# Side-chain replacements in a nanobody directed at a PTS EIIB domain

The starting design is a nanobody (VHH) that lies against a largely helical surface of its target, a PTS EIIB type-2 domain-containing protein from the Terrabacteria group. Nothing here is measured: all structures and all effects on binding are computed.

Target sequence: MKIVAVTACAGGIAHSYMAAEAIKKSAKKAGDEAKVEIQGSMGLENRLKQSEIDEADMVLLVANIAVREIGRFKGKKIVEIDPGKFVADGDKSLLLAKEKGGFIPTNQ

Starting nanobody: QVQLQESGGGLVQAGGSLRLSCAASGNTSGVNVYGWYRQAPGKEREFVAGIANGELQYADSVKGRFTISRDNAKNTVYLQMNSLKPEDTAVYYCAAVDRIRSPLYWGQGTQVTVSS

This is the structural model for those sequences.
Amino acid sequence: MKIVAVTACAGGIAHSYMAAEAIKKSAKKAGDEAKVEIQGSMGLENRLKQSEIDEADMVLLVANIAVREIGRFKGKKIVEIDPGKFVADGDKSLLLAKEKGGFIPTNQ
Amino acid sequence: QVQLQESGGGLVQAGGSLRLSCAASGNTSGVNVYGWYRQAPGKEREFVAGIANGELQYADSVKGRFTISRDNAKNTVYLQMNSLKPEDTAVYYCAAVDRIRSPLYWGQGTQVTVSS
């Protein structure tokens, strides 16, 4: 799958970086392509290009605060997962995200 | 590759203090984000404190009691834990991110036990 993701954490930018790396690791292991934007108090890092958003199968919001510029994702399949869960178990969280998005069956 | 080694854990009475250390070794030139996480028995691993680009962050449960700091010369990150409570009992993990070369690294953890 092509996944675009945003991390935005109340704990701050360090926790957001940890979540972003957890997403990339689990996506790579699953054979998915993931691009991850990190939102902090001072701005956006690895800002998603609109072409990447438009091509994505799923938008993954790994956030526990408001995601900035959310209008970029209008019309996309959006799934939300808690940042702490993703850092704790990225593989399980990625499967949960795909289940919530309707990409895999819900018989887990 | 980056290796992380935690130290400084142990048994301490409630109200006491401990300082945890996380020494980073190997190819550390791209490592610019450090964090402390903890996991109590039967609970999920949770964020405690982080440092990225000189910015410090803390979980609400430890704010005002814990302080994260970094010694760039020693490639070491510290967690100063003051006013310890039994609820702080957990295995404490150091985590690091190399934003240039490779993914998230974890240490093996150090046990902190706070008795009343």

Residues are numbered sequentially along each chain, not by an antibody scheme. The nanobody's Val33 (CDR1) and Ala52 (CDR2) rest against target Ala14 and Tyr17, while Ala95 and Val97 (CDR3) meet target Met18. In the framework, Tyr37 hydrogen-bonds to target His15, Phe47 touches target Gly11 and His15, and Trp106 covers target Val87. Salt bridges join nanobody Arg99 to target Glu21 and Glu45, and nanobody Glu44 to target Lys85. Each trial alters the nanobody in the best design so far, called the parent.

1. Gln57→Ser shortens a CDR2 residue that lies against the target's Gly11–Gly12 loop and hydrogen-bonds to the backbone of target Ala14. In silico, the variant's affinity improves over the parent, and the replacement is kept. Serine bonds to the Gly11 backbone, and nanobody Glu55 gains contact with target Ile13. A short polar side chain probably lets CDR2 settle closer to this exposed main chain.

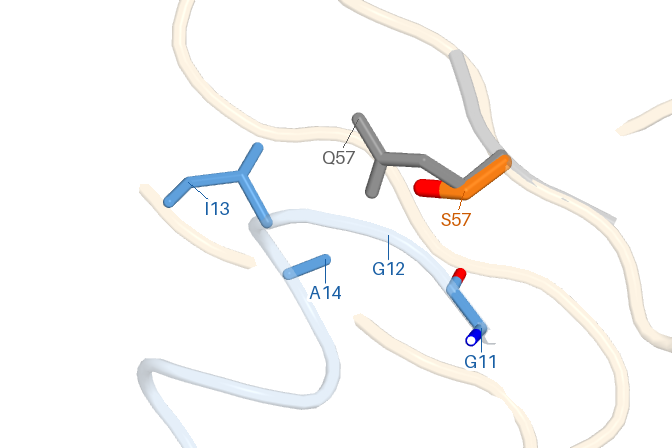
Gln57→Ser beside target Gly11 to Ala14, with the old side chain gray, the new one orange and target residues blue. These views use one predicted model apiece and draw its polar contacts as dashes; the description keeps to bonds found in a majority of the models.

2. Gly50→Lys adds a long, charged side chain where CDR2 only grazes target Ala14. The change seems to hurt predicted binding severely and is discarded. The variant cannot be placed on the target with confidence, so its contacts are unknown; there may simply be no room for a side chain.

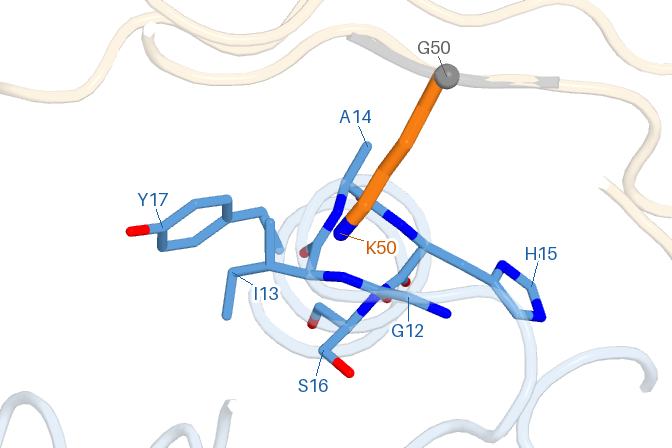
Gly50→Lys overlaid on the parent's pose, near target Gly12 to Tyr17.

3. Val33→Ile enlarges a CDR1 residue resting on target Ala14 and Tyr17. Relative to the parent, it seems to leave predicted complex formation unaffected, and valine stays. Isoleucine touches the same residues, so its extra carbon apparently adds little.

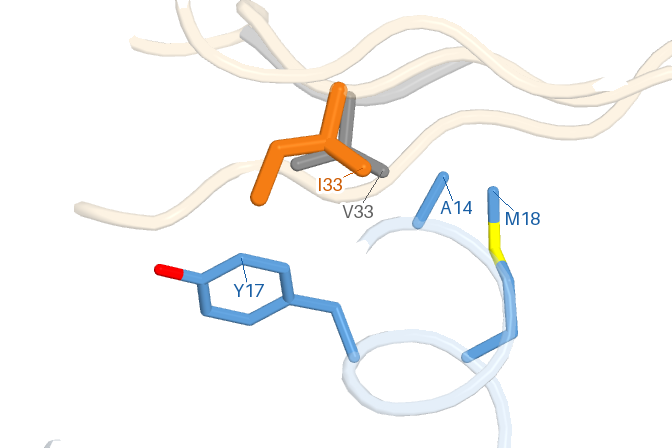
Val33→Ile with target Ala14, Tyr17 and Met18.

4. Ala52→Arg alters the CDR2 residue that also meets target Ala14 and Tyr17. Carrying it, the modelled complex appears less stable than the parent, which is retained. Arginine reaches target Ile13, hydrogen-bonds to Tyr17 and forms a salt bridge with Glu45, but leaves Ala14. Nanobody Arg99 meanwhile loses both Tyr17 and Glu45, so the newcomer seems to displace existing interactions while giving up alanine's close fit.

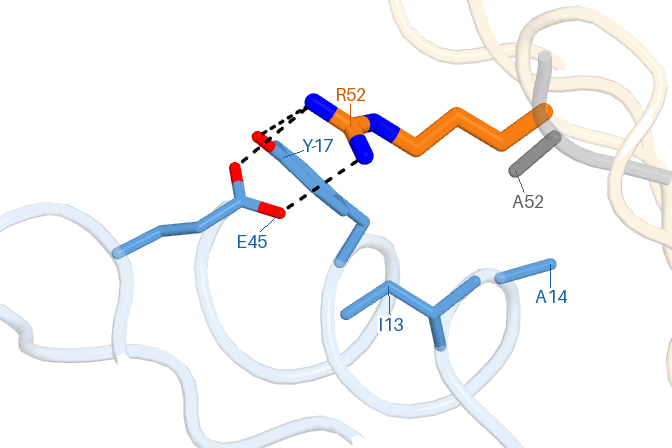
Ala52→Arg with target Ile13, Ala14, Tyr17 and Glu45.

5. Ser57→Glu replaces the serine bonded to the backbone of target Gly11. The resulting sequence is predicted to bind more loosely and is set aside. Glutamate touches target Ile13, but the hydrogen bond disappears, as do the contacts of nanobody Phe47 with Gly11 and Glu55 with Ile13. The longer side chain plausibly holds the loop away.

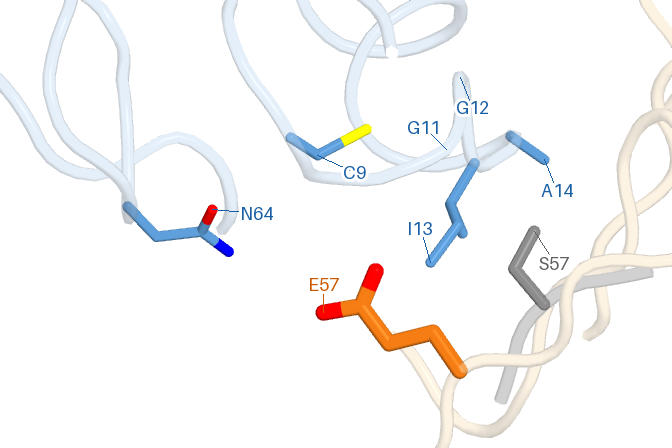
Ser57→Glu near target Gly11, Gly12, Ile13 and Ala14.

6. Gly50→Val/Ile51→Thr changes adjacent CDR2 residues, each in marginal contact with target Ala14. The variant's computed affinity falls far below the parent's, and neither replacement is kept. No reliable binding arrangement emerges. Crowding at position 50 would fit the lysine result, although the threonine's share cannot be separated.

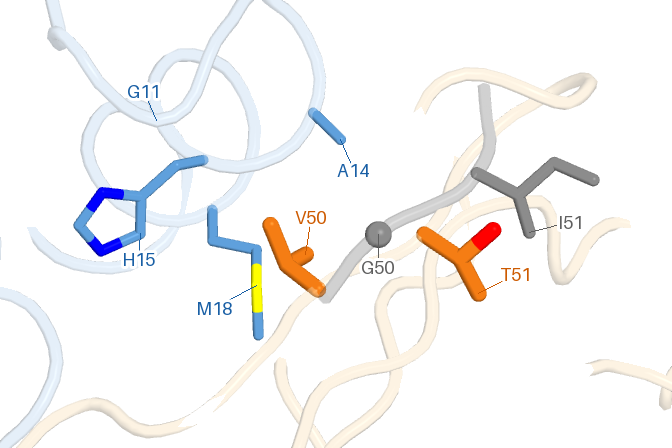
Gly50→Val/Ile51→Thr with target Gly11, Ala14, His15 and Met18.

7. Leu104→Phe puts a ring where CDR3 brushes target Met18 and Glu21. The change seems to do little or nothing to predicted binding, so leucine remains. Phenylalanine makes fuller contact with both residues and reaches target Val87, showing that added contact need not bring a gain.

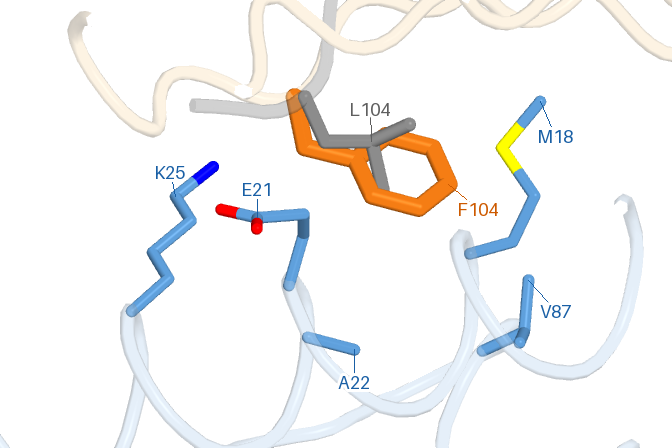
Leu104→Phe with target Met18, Glu21, Ala22, Lys25 and Val87.

8. Asn53→Phe/Pro103→Glu replaces a CDR2 residue just within reach of target Tyr17 and a CDR3 residue just within reach of target Glu21. Relative to the parent, the pair seems to favor complex formation in the model, and both are carried forward. Phe53 lies against Tyr17, whereas Glu103 still only skims Glu21. Contact between aromatic rings is an attractive explanation, but neither replacement is tested alone.

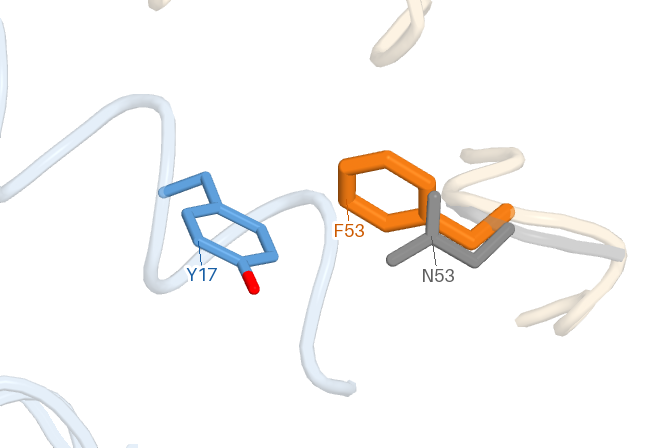
Asn53→Phe beside target Tyr17.

9. Tyr34→Ile changes a CDR1 residue with only faint contact to target Ala14 and Met18. The modelled complex appears more stable than the parent, and isoleucine is adopted. It hardly reaches Met18 itself, but nanobody Val33 now meets that residue and Ser57 gains a hydrogen bond to the Ala14 backbone. The benefit is probably indirect, through the seating of nearby residues.

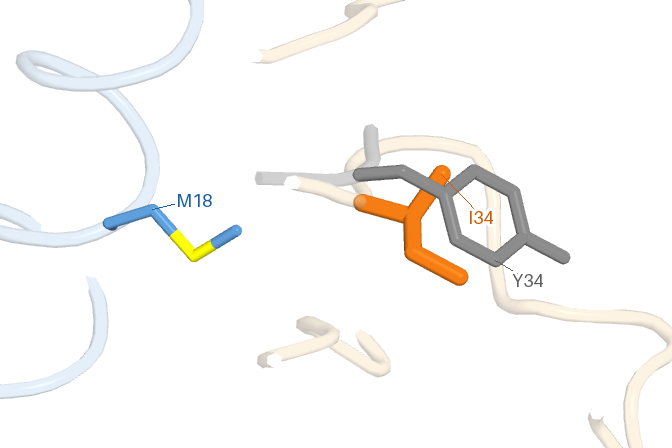
Tyr34→Ile near target Met18.

10. Gly35→Asn introduces a side chain where CDR1 passes lightly over target Met18. This sequence is expected to bind more loosely, and glycine is retained. Asparagine touches target Ala14 and hydrogen-bonds to its backbone. Nanobody Leu104 and Trp106 gain contact with Met18 while Val33 loses it, suggesting that the added bulk disturbs the fit around the methionine.

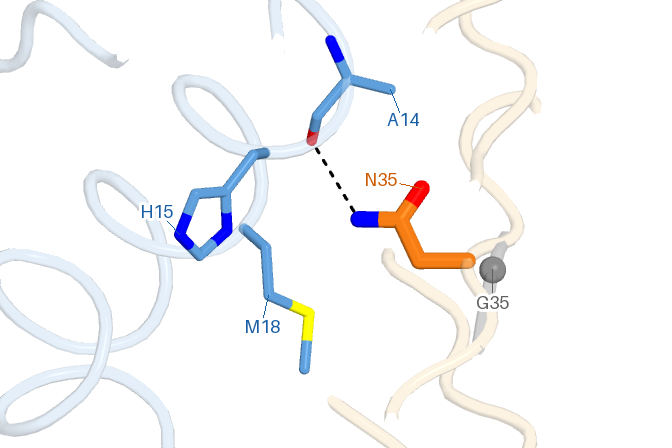
Gly35→Asn with target Ala14, His15 and Met18.

11. Gly35→Leu places a hydrophobic side chain at the same site beside target Met18. In silico, affinity declines sharply relative to the parent, which again stands. Leucine contacts target Ala14 and Met18, but nanobody Val33 loses Met18 and Ser57 loses its bond to Ala14. Since polar and nonpolar replacements both fare poorly, space is the likely constraint.

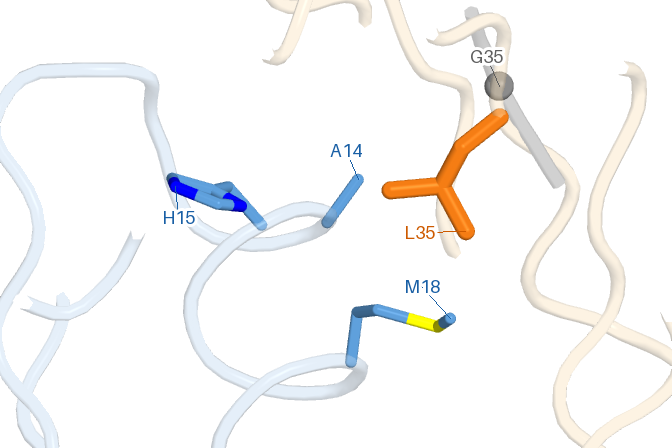
Gly35→Leu with target Ala14, His15 and Met18.

12. Ser57→Gln restores the original residue where serine now touches target Gly12 and hydrogen-bonds to the backbone of Ile13 and Ala14. The change seems to hurt predicted binding and is dropped. Glutamine keeps Gly12 and the Ala14 bond but not the Ile13 bond, and nanobody Glu55 loses Ile13 too. Length again appears to be the liability.

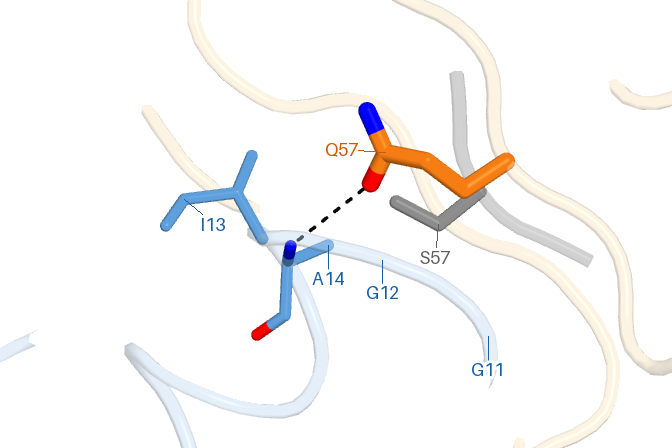
Ser57→Gln beside target Gly11 to Ala14.

13. Glu55→Met removes the charge from a CDR2 residue lying against target Ile13. Relative to the parent, it seems to leave modelled complex formation essentially unchanged, and glutamate stays. Methionine preserves the contact, which presumably depends more on the side chain's carbon stem than on its tip.

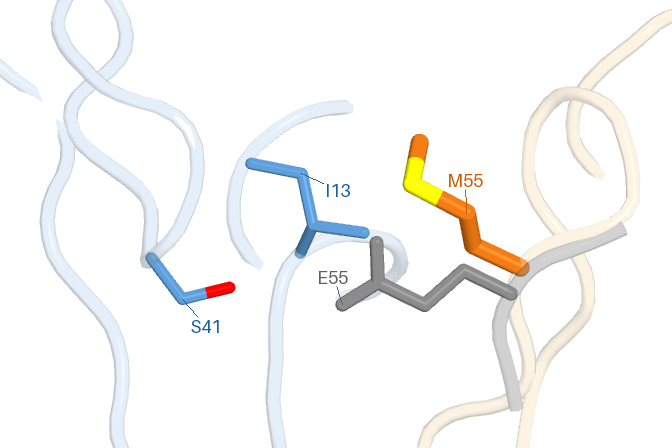
Glu55→Met with target Ile13 and Ser41.

14. Ser57→Glu/Glu103→Arg replaces the serine bonded to target Ile13 and Ala14, along with a glutamate that in this parent forms a salt bridge with target Lys25. The predicted complex appears less stable, and the parent is retained. Glu57 keeps the backbone bonds, but Arg103 cannot pair with lysine. Nanobody Ser102 gains a hydrogen bond to target Lys24, while Val33, Ala52 and Glu55 lose Met18, Tyr17 and Ile13, respectively. Either replacement could contribute; Glu57 is already unfavorable alone in an earlier parent.

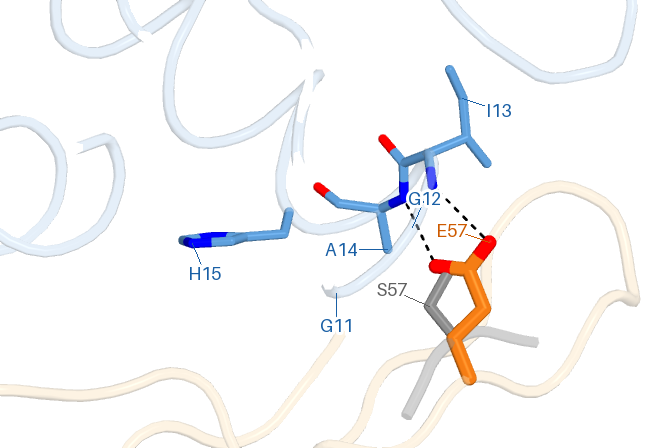
Ser57→Glu beside target Gly11 to His15.

15. Ile51→Trp enlarges a CDR2 residue that scarcely meets target Ala14. The variant is predicted to bind more loosely and is not kept. Tryptophan remains just as peripheral, so the contacts do not explain the decline.

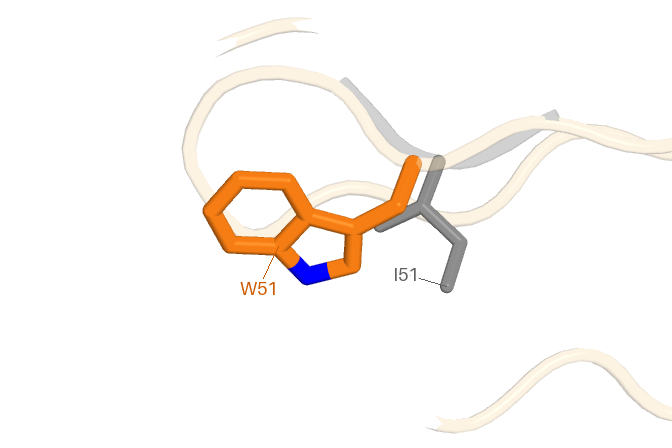
Ile51→Trp, with no target residue close enough to be drawn.

16. Ala52→Thr adds a small branch to the residue seated against target Ala14 and Tyr17. Computed affinity declines relative to the parent, so alanine stays. Threonine retains Tyr17 but, like arginine, loses Ala14, suggesting that this niche suits little more than a methyl group.

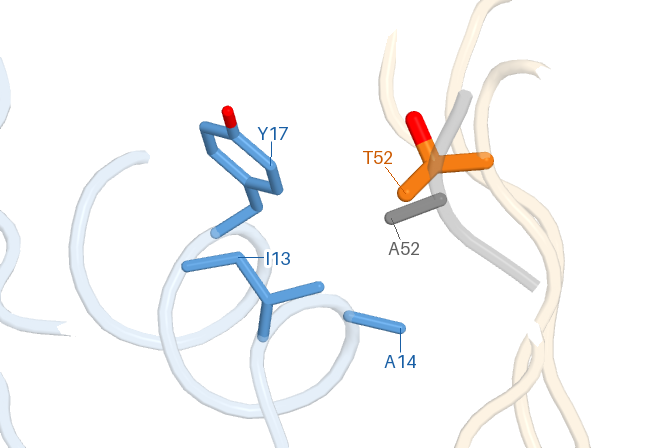
Ala52→Thr with target Ile13, Ala14 and Tyr17.

17. Ser102→Thr adds a methyl group to a CDR3 residue loosely adjoining target Glu21 and Lys25. The change seems to help predicted binding and is kept. Threonine lies against target Lys24 and Lys25, probably using their hydrocarbon stems. The gain comes despite nanobody Arg99 now sitting near the similarly charged Lys24.

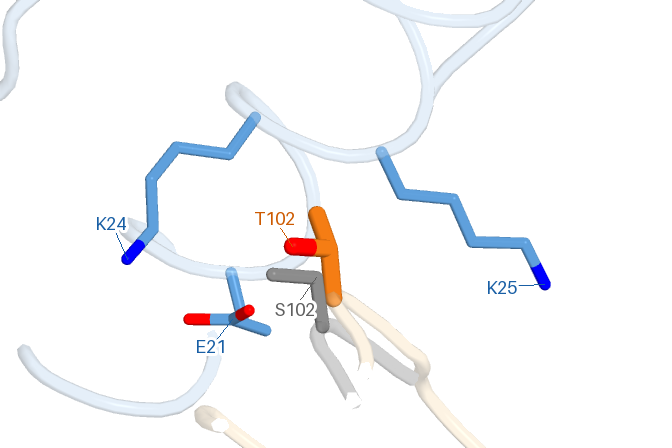
Ser102→Thr with target Glu21, Lys24 and Lys25.

The best design overall carries Tyr34→Ile/Asn53→Phe/Gln57→Ser/Ser102→Thr/Pro103→Glu. Its interface is modelled with confidence, and it is predicted to bind far better than the starting nanobody.

Final nanobody: QVQLQESGGGLVQAGGSLRLSCAASGNTSGVNVIGWYRQAPGKEREFVAGIAFGELSYADSVKGRFTISRDNAKNTVYLQMNSLKPEDTAVYYCAAVDRIRTELYWGQGTQVTVSS

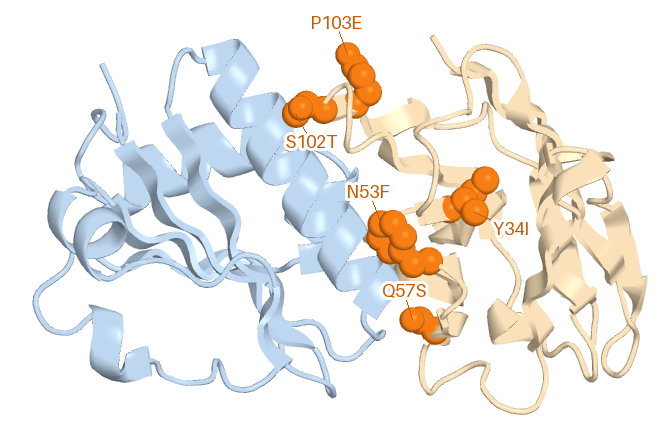
The final complex, with the target pale blue, the nanobody pale orange and side chains that differ from the start as orange spheres.

For this target, the predictions favor a close, largely nonpolar fit over Ala14, His15, Tyr17 and Met18. The nanobody supplies it through Val33 (or isoleucine), Ala52, Ala95 and Val97, with framework Tyr37, Phe47 and Trp106 covering His15 and Val87 between them; of these, only positions 33 and 52 are tested. A short hydrogen-bonding residue, serine, is favored at nanobody position 57 against the target's Gly12–Ala14 backbone, and isoleucine is preferred to tyrosine at 34. At the rim, Thr102 suits the target's Lys24 and Lys25, and Arg99 pairs with target Glu45. An aromatic residue at 53 facing target Tyr17 and an acidic one at 103 facing target Lys25 are favored as a pair. Nanobody positions 55 and 104 tolerate methionine and phenylalanine without gain.

The predictions disfavor replacing the nanobody's glycines at 35 and 50, enlarging Ala52, lengthening Ser57 or placing tryptophan at 51. New contacts tend not to pay when they displace those already holding the interface together.